A binder for this site on the DinB-like domain-containing protein of Acidisarcina polymorpha faces a mixed surface: helices rich in nonpolar side chains, flanking loops and scattered acidic groups. It has to fit the oily parts without stripping water from polar atoms that then find no partner.

Target sequence: MGFVEEHPELLDVPCDVLDTGTVRALLHHIVMAELRYAQRLCGEVESDYEDVPQTVPAMISTHEGMKQRVERLLWRSIPSLSENHVF

Starting binder sequence: SERKIKAKQEADANIVILEAMKDGFIPRGARKEIQEQLAKEIVKLLRGNEKLSKEILNSPPEEMTDETIDELIEMFKEIRDSL

A model of the two together, with the target as the first chain:
């Protein structure tokens, strides 16, 4: 949570990046690309871009879902951090 | 003029993009297995903003610290406010 939550109106600023039209559309595209990649790594069905609205709450929820998936994958890839890391 | 309005809009867009990068919505560094694939996709998405794309493409993740991002934000604010 942060800037996007505090200033949702600034997402409608015009933006030419990838012909998206606004920063909102750009962020939506980025968030969906990240989620779909994380879903693939987790063996899940990839969400369609149109399934997630370009609203701030939906994009934040989607981004947090991606972060949780990445963290879960990272924990599985790291040797145990418990009481004994040798052996 | 239309030129000034467009330049202000571009500066504002760059500020919002950089703030989103600080929040983690746009990658600036990550674990290797995720970062490489997402970085390629993000670079494609940002190529329309040539200046920002070059800074992201040419900067290693450790150089895109919060302090560096804040400096870029202030630069674009100064540009916007000068128009």
């Amino acid at each position: 949570m942060g800037f996007v939550e505090e200033h949702p109106e600034l997402l409608d600023v015009p933006c030419d990046v990838l012909d998206t039209g606004t920063v909102r559309a750009l962020l939506h595209h980025i968030v969906m690309a990240e989620l779909r990649y994380a879903q693939r790594l987790c063996g899940e069905v990839e969400s369609d871009y149109e399934d997630v609205p370009q609203t701030v709450p939906a994009m934040i929820s989607t981004h947090e879902g991606m972060k949780q998936r990445v963290e879960r994958l990272l924990w599985r890839s790291i040797p145990s951090l418990s009481e004994n890391h040798v052996f | 003029s239309e030129r000034k309005i467009k330049a202000k809009q571009e500066a504002d867009a760059n500020i919002v993009i950089l703030e989103a990068m600080k929040d983690g919505f746009i990658p600036r560094g990550a674990r290797k297995e995720i970062q490489e694939q997402l970085a390629k996709e993000i670079v494609k998405l940002l190529r329309g903003n040539e200046k920002l794309s070059k800074e992201i493409l040419n900067s290693p993740p450790e150089e895109m610290t919060d302090e560096t991002i804040d400096e870029l934000i202030e630069m674009f604010k100064e540009i916007r406010d000068s128009l």

All structures and binding effects described here are computed, and none is measured. Each variant edits the template, meaning the best binder so far. The starting binder has no reliably modelled position on the target.

## Variant 1

What follows from p.Glu19Ile + p.Leu46Ile, which put isoleucine into the binder's first and second helices?

Prediction: Binding is predicted to weaken. The edits remove a charge and add branching near the backbone, but neither design docks reliably, so contacts cannot explain the loss.

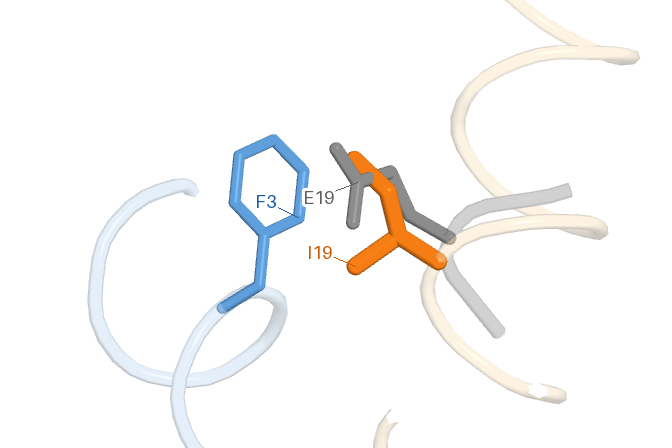
The p.Glu19Ile edit near target Phe3, with the old side chain gray, the new one orange and target residues blue. Dashes in these pictures mark polar contacts in a single prediction; the text counts only contacts that most of the models share.

## Variant 2

How does the binder's second helix respond to the aromatic rings of p.Glu33Trp + p.Leu38Tyr + p.Leu46Tyr?

Prediction: Predicted affinity is about the same. Large rings offer more surface to bury, yet the binder's placement stays uncertain and the template is kept.

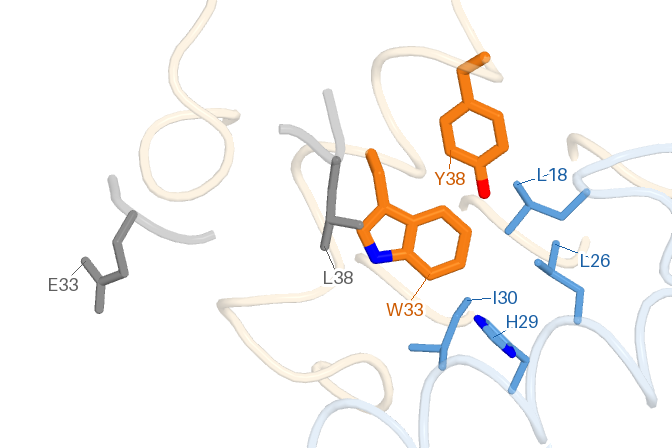
The p.Glu33Trp + p.Leu38Tyr edits with target Leu18, Leu26, His29 and Ile30.

## Variant 3

What is the effect of p.Ala20Pro + p.Arg31Met + p.Ile42Leu, spread over the binder's first two helices?

Prediction: The set is predicted to impair binding, and docking remains unresolved. Proline lacks the backbone NH that a helix uses for hydrogen bonding, so it may distort the first helix, but its effect is not isolated.

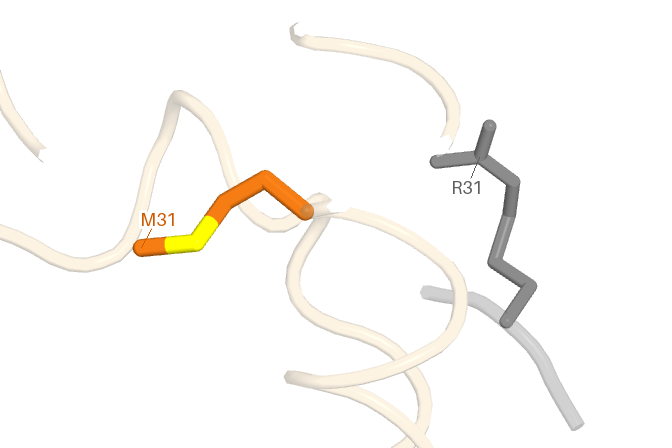
The p.Arg31Met edit, with no target residue near enough to draw.

## Variant 4

What happens when p.Phe25Glu + p.Arg31Phe trades a ring for a charge in the binder's loop and does the reverse in its second helix?

Prediction: Predicted affinity is lower. Glutamate would be costly to bury if the loop meets nonpolar surface, though without a dependable pose this is conjecture.

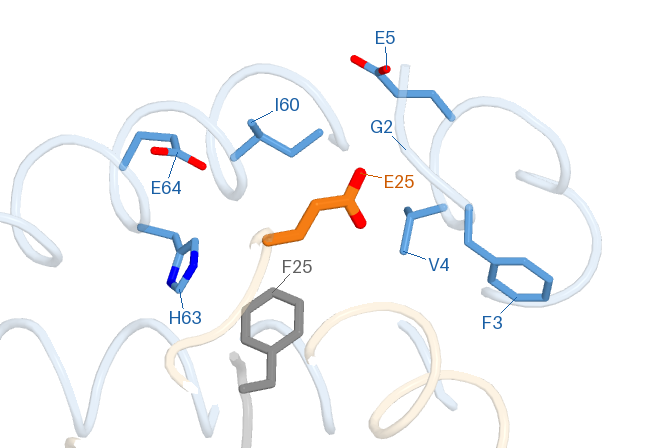
The p.Phe25Glu edit with target residues including Val4, Ile60, His63 and Glu64.

## Variant 5

How does the binder fare with p.Val16Trp + p.Gln37Leu + p.Leu45Trp, which add nonpolar surface to its first two helices?

Prediction: These edits are predicted to weaken binding. The tryptophans may be too bulky for their positions, but no trustworthy interface emerges to show which edit matters.

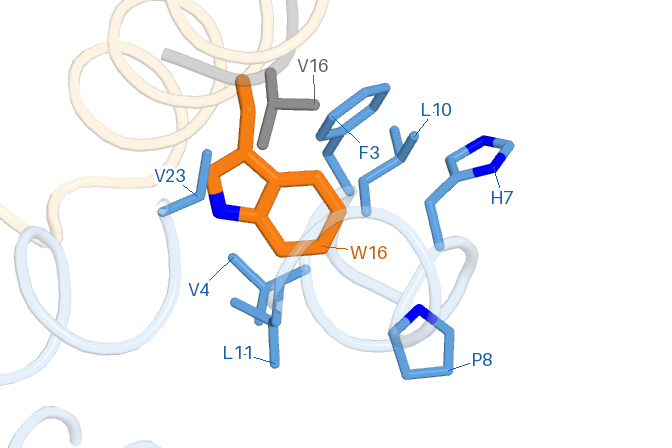
The p.Val16Trp edit with target residues including Phe3, Leu10, Leu11 and Val23.

## Variant 6

What comes of p.Asp12Tyr + p.Gly48Ala, in the binder's first helix and a later loop?

Prediction: Affinity is predicted to fall. A ring replaces an acid and the loop loses a flexible glycine. With placement still unsettled, the cause is unclear.

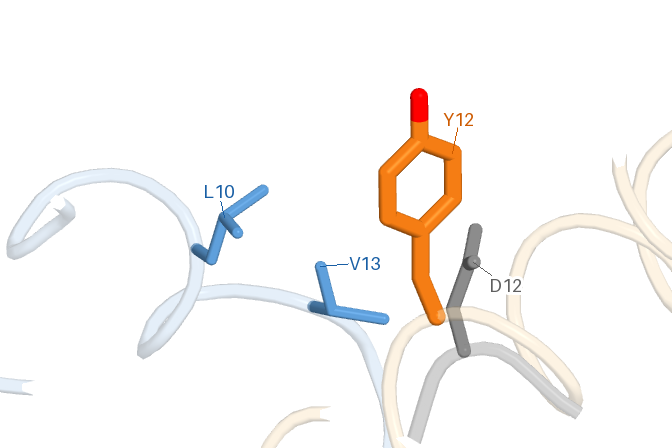
The p.Asp12Tyr edit with target Leu10 and Val13.

## Variant 7

What does p.Val16Met + p.Ile34His do, replacing a branched side chain in each of the binder's first two helices?

Prediction: The pair is predicted to impair binding. Methionine is longer than valine and histidine more polar than isoleucine, but there are no reliable contacts to connect either to the result.

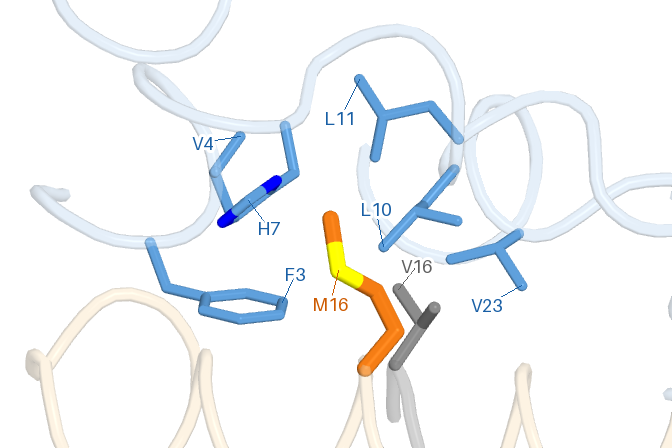
The p.Val16Met edit with target residues including Phe3, Leu10, Leu11 and Val23.

## Variant 8

What about p.Glu10Asn + p.Ile34Leu, a neutral amide in the binder's first helix and an isomer swap in its second?

Prediction: Predicted binding is essentially unchanged. The binder still has no settled position, so this says little about either site, and the edits are dropped.

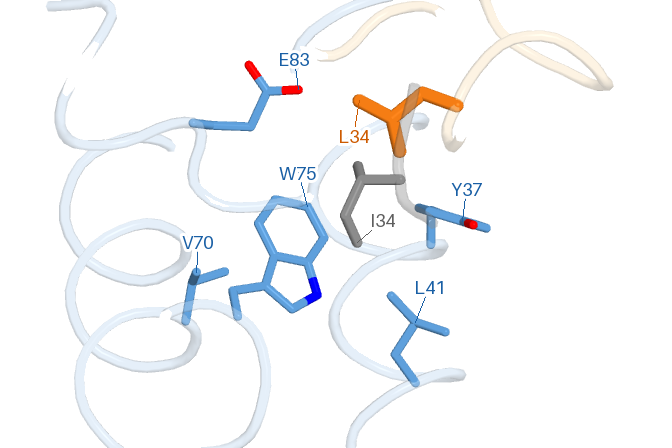
The p.Ile34Leu edit with target residues including Tyr37, Leu41 and Trp75.

## Variant 9

How does p.Phe25His + p.Glu33Asp + p.Leu38Glu play out in the binder's loop and second helix?

Prediction: Predicted affinity is lower, again without credible docking. Losing nonpolar character at positions 25 and 38 could cost packing within the binder or against the target. The starting binder remains the template.

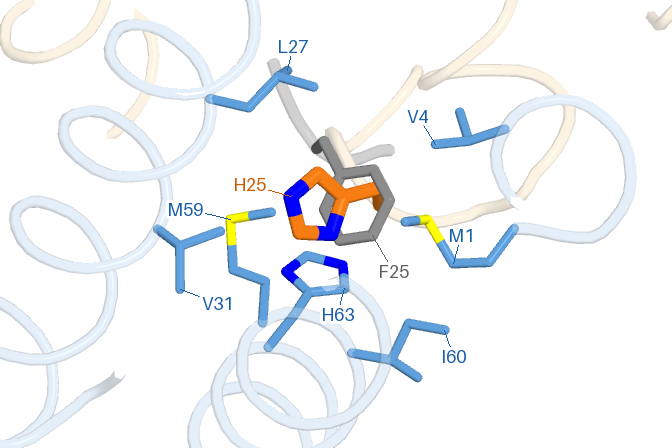
The p.Phe25His edit with target residues including Val4, Leu27, Val31 and Ile60.

## Variant 10

What results from p.Glu19His + p.Phe25Ile + p.Gln35Phe, in the binder's first helix, loop and second helix respectively?

Prediction: The combination is predicted to improve binding greatly, and a well-defined pose appears. Binder His19 rests against target Phe3, and binder Ile25 meets target Val31, while binder Phe35 makes no lasting contact. Ring against ring and branched hydrocarbon against hydrocarbon are plausible gains, though no edit can be credited alone. All three enter the template.

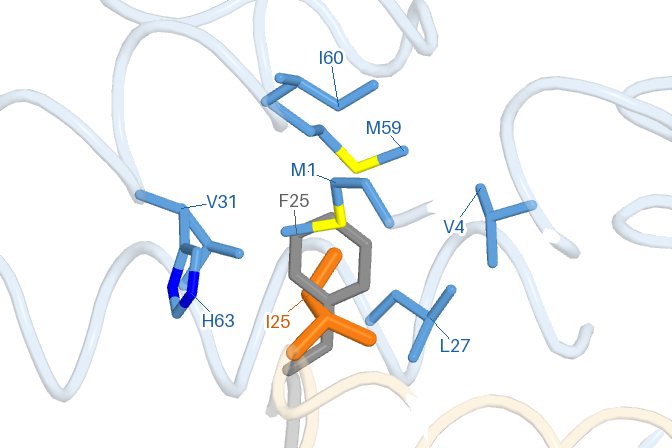
The p.Phe25Ile edit with target residues including Val4, Leu27, Val31 and Ile60.

## Variant 11

What is the consequence of p.Ala20Glu alone, in the binder's first helix?

Prediction: Binding is predicted to weaken sharply. Binder Ala20 just grazes target Leu27, and with glutamate the defined pose is lost. A longer, charged side chain probably cannot be accommodated against this nonpolar spot. Alanine stays.

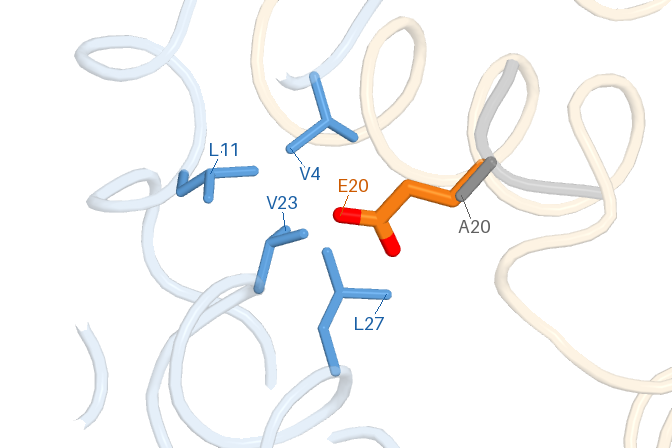
The p.Ala20Glu edit with target Val4, Leu11, Val23 and Leu27.

## Variant 12

How does p.Ile34Thr + p.Gln37Leu, on neighbouring turns of the binder's second helix, affect binding?

Prediction: Predicted affinity is higher, and both edits carry forward. Binder Ile34 lies against target Val17, whereas Thr34 brushes target Ile30. Binder Gln37 touches target Val17 and hydrogen-bonds to the backbone of target Leu18. Leu37 gives up that bond but makes nonpolar contact with both residues.

The binder also shifts. Its Ala20 settles onto target Leu27, and its Asp23 gains contact and a backbone hydrogen bond with target Val4. Binder Gln9, Asp12 and Val16 leave target Pro14, Val13 and Phe3 respectively. The benefit may come from this reseating, since Leu37 also appears in the unsuccessful variant 5 and is no guarantee by itself.

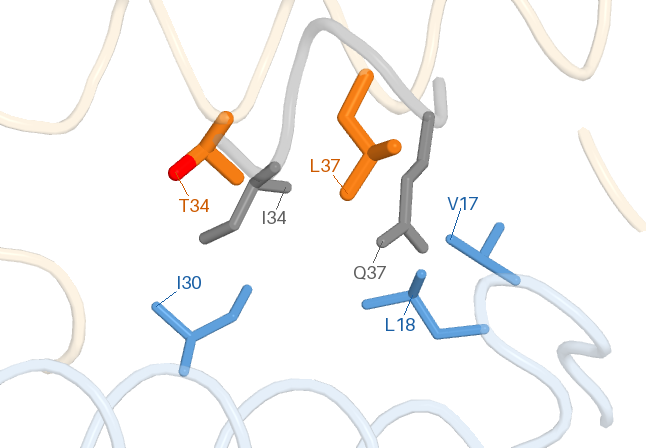
The p.Ile34Thr + p.Gln37Leu edits with target Val17, Leu18 and Ile30.

## Variant 13

What happens when p.Asp23Glu + p.Leu37Val lengthens a side chain in the binder's first helix and shortens one in its second?

Prediction: The pair is predicted to impair binding severely. Like Asp23, binder Glu23 hydrogen-bonds to the backbone of target Phe3, Val4 and Glu5, close to the like charge of Glu5, and it adds packing with Phe3. Binder Val37 keeps target Leu18 but loses Val17. As the pose moves, binder Ile25 exchanges target Leu27 for Val4. The altered reach of either side chain may unseat the binder, and the template stands.

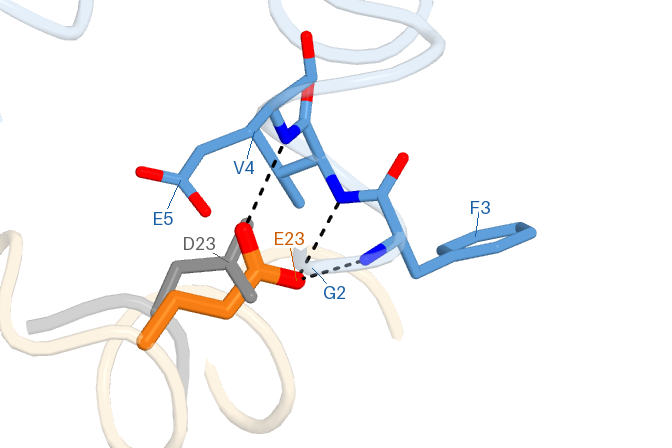
The p.Asp23Glu edit with target Gly2, Phe3, Val4 and Glu5.

## Variant 14

What does p.Gly29Ser do in the binder's second helix?

Prediction: This edit is predicted to strengthen binding and joins the template. Neither glycine nor serine touches the target consistently. Elsewhere, binder Glu10 gains contact with target Asp16, while binder Ile25 reaches target Val4 and hydrogen-bonds through its backbone to target His63. Serine restricts the backbone more than glycine, so it may act indirectly by steadying the nearby loop.

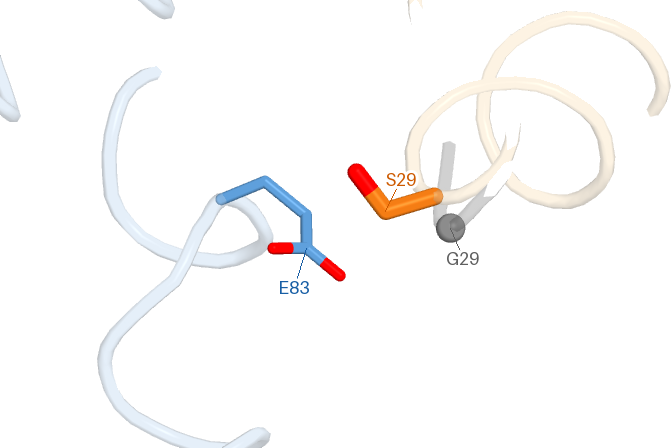
The p.Gly29Ser edit with target Glu83.

## Variant 15

How does the binder's first helix take p.Glu10Leu + p.Ala20His?

Prediction: Predicted affinity is far lower, and reliable docking disappears. Binder Glu10 lies against target Cys15 and Asp16 and hydrogen-bonds to the Asp16 backbone. Leucine removes a like-charge pairing but cannot make that bond. Histidine may also crowd target Leu27, where binder Ala20 fits, echoing the result with glutamate. Either edit could be responsible, and neither is kept.

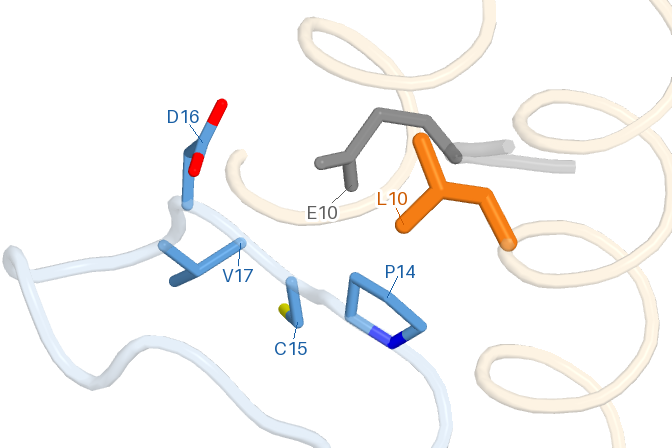
The p.Glu10Leu edit with target Pro14, Cys15, Asp16 and Val17.

## Variant 16

What follows from p.Val16Ile + p.Asp23Ala + p.Ile25Leu, in the binder's first helix and adjoining loop?

Prediction: The edits are predicted to weaken binding drastically, leaving no dependable pose. In the template, binder Val16 touches target Leu10 and Val23, and binder Ile25 nestles among target Val4, Leu27, Val56, Met59 and Ile60. Both replacements stay nonpolar but change shape. Alanine also removes the hydrogen bonds from binder Asp23 to the target backbone. That loss is a plausible cause, though poorer packing may contribute.

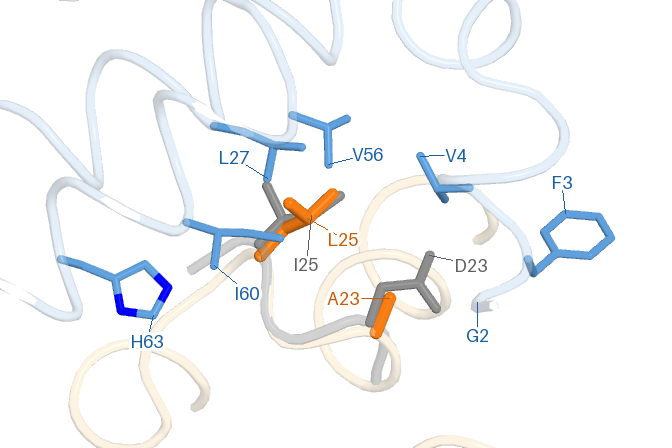
The p.Asp23Ala + p.Ile25Leu edits with target residues including Phe3, Val4, Leu27 and Ile60.

## What this target wants

The best design is variant 14, which carries p.Glu19His + p.Phe25Ile + p.Gly29Ser + p.Ile34Thr + p.Gln35Phe + p.Gln37Leu. It docks in a well-defined way, with predicted affinity far above that of the start.

Final binder sequence: SERKIKAKQEADANIVILHAMKDGIIPRSARKETFELLAKEIVKLLRGNEKLSKEILNSPPEEMTDETIDELIEMFKEIRDSL

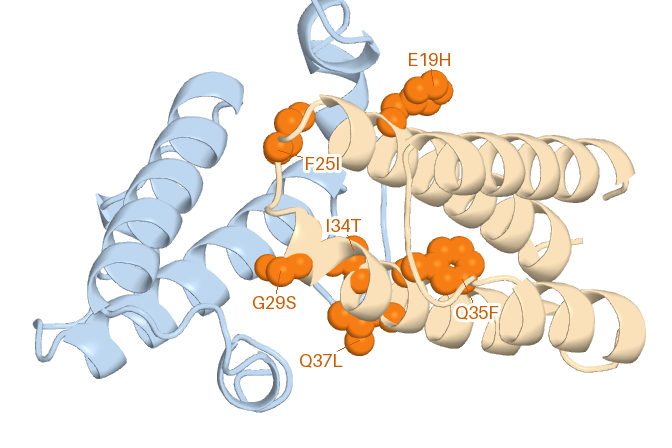
The final complex, with the target pale blue, the binder pale orange and side chains that differ from the start as orange spheres.

The predictions favor a closely fitted nonpolar core. Binder Ile25 sits among target Val4, Leu27, Val56, Met59 and Ile60, supported by binder Val16, Ile17 and Ile26 and by a small Ala20 against target Leu27. At the edges, binder His19 meets target Phe3, binder Thr34 meets target Ile30, and binder Leu37 now covers target Leu18 and Phe87.

They also favor polar groups that pair with the target's backbone: binder Asp23 at target residues 3 to 5, and binder Glu10 at target Asp16, despite nearby like charges. The binder's own backbone at Gly24 and Ile25 bonds to target His63, and serine is preferred to glycine at binder position 29.

The clearest thing to avoid is glutamate at binder position 20, and probably other large side chains there. Removing the acids at binder positions 10 and 23, lengthening Asp23, shortening Leu37 or reshaping Val16 and Ile25 also accompanies large predicted losses, although those edits are tested only in combination.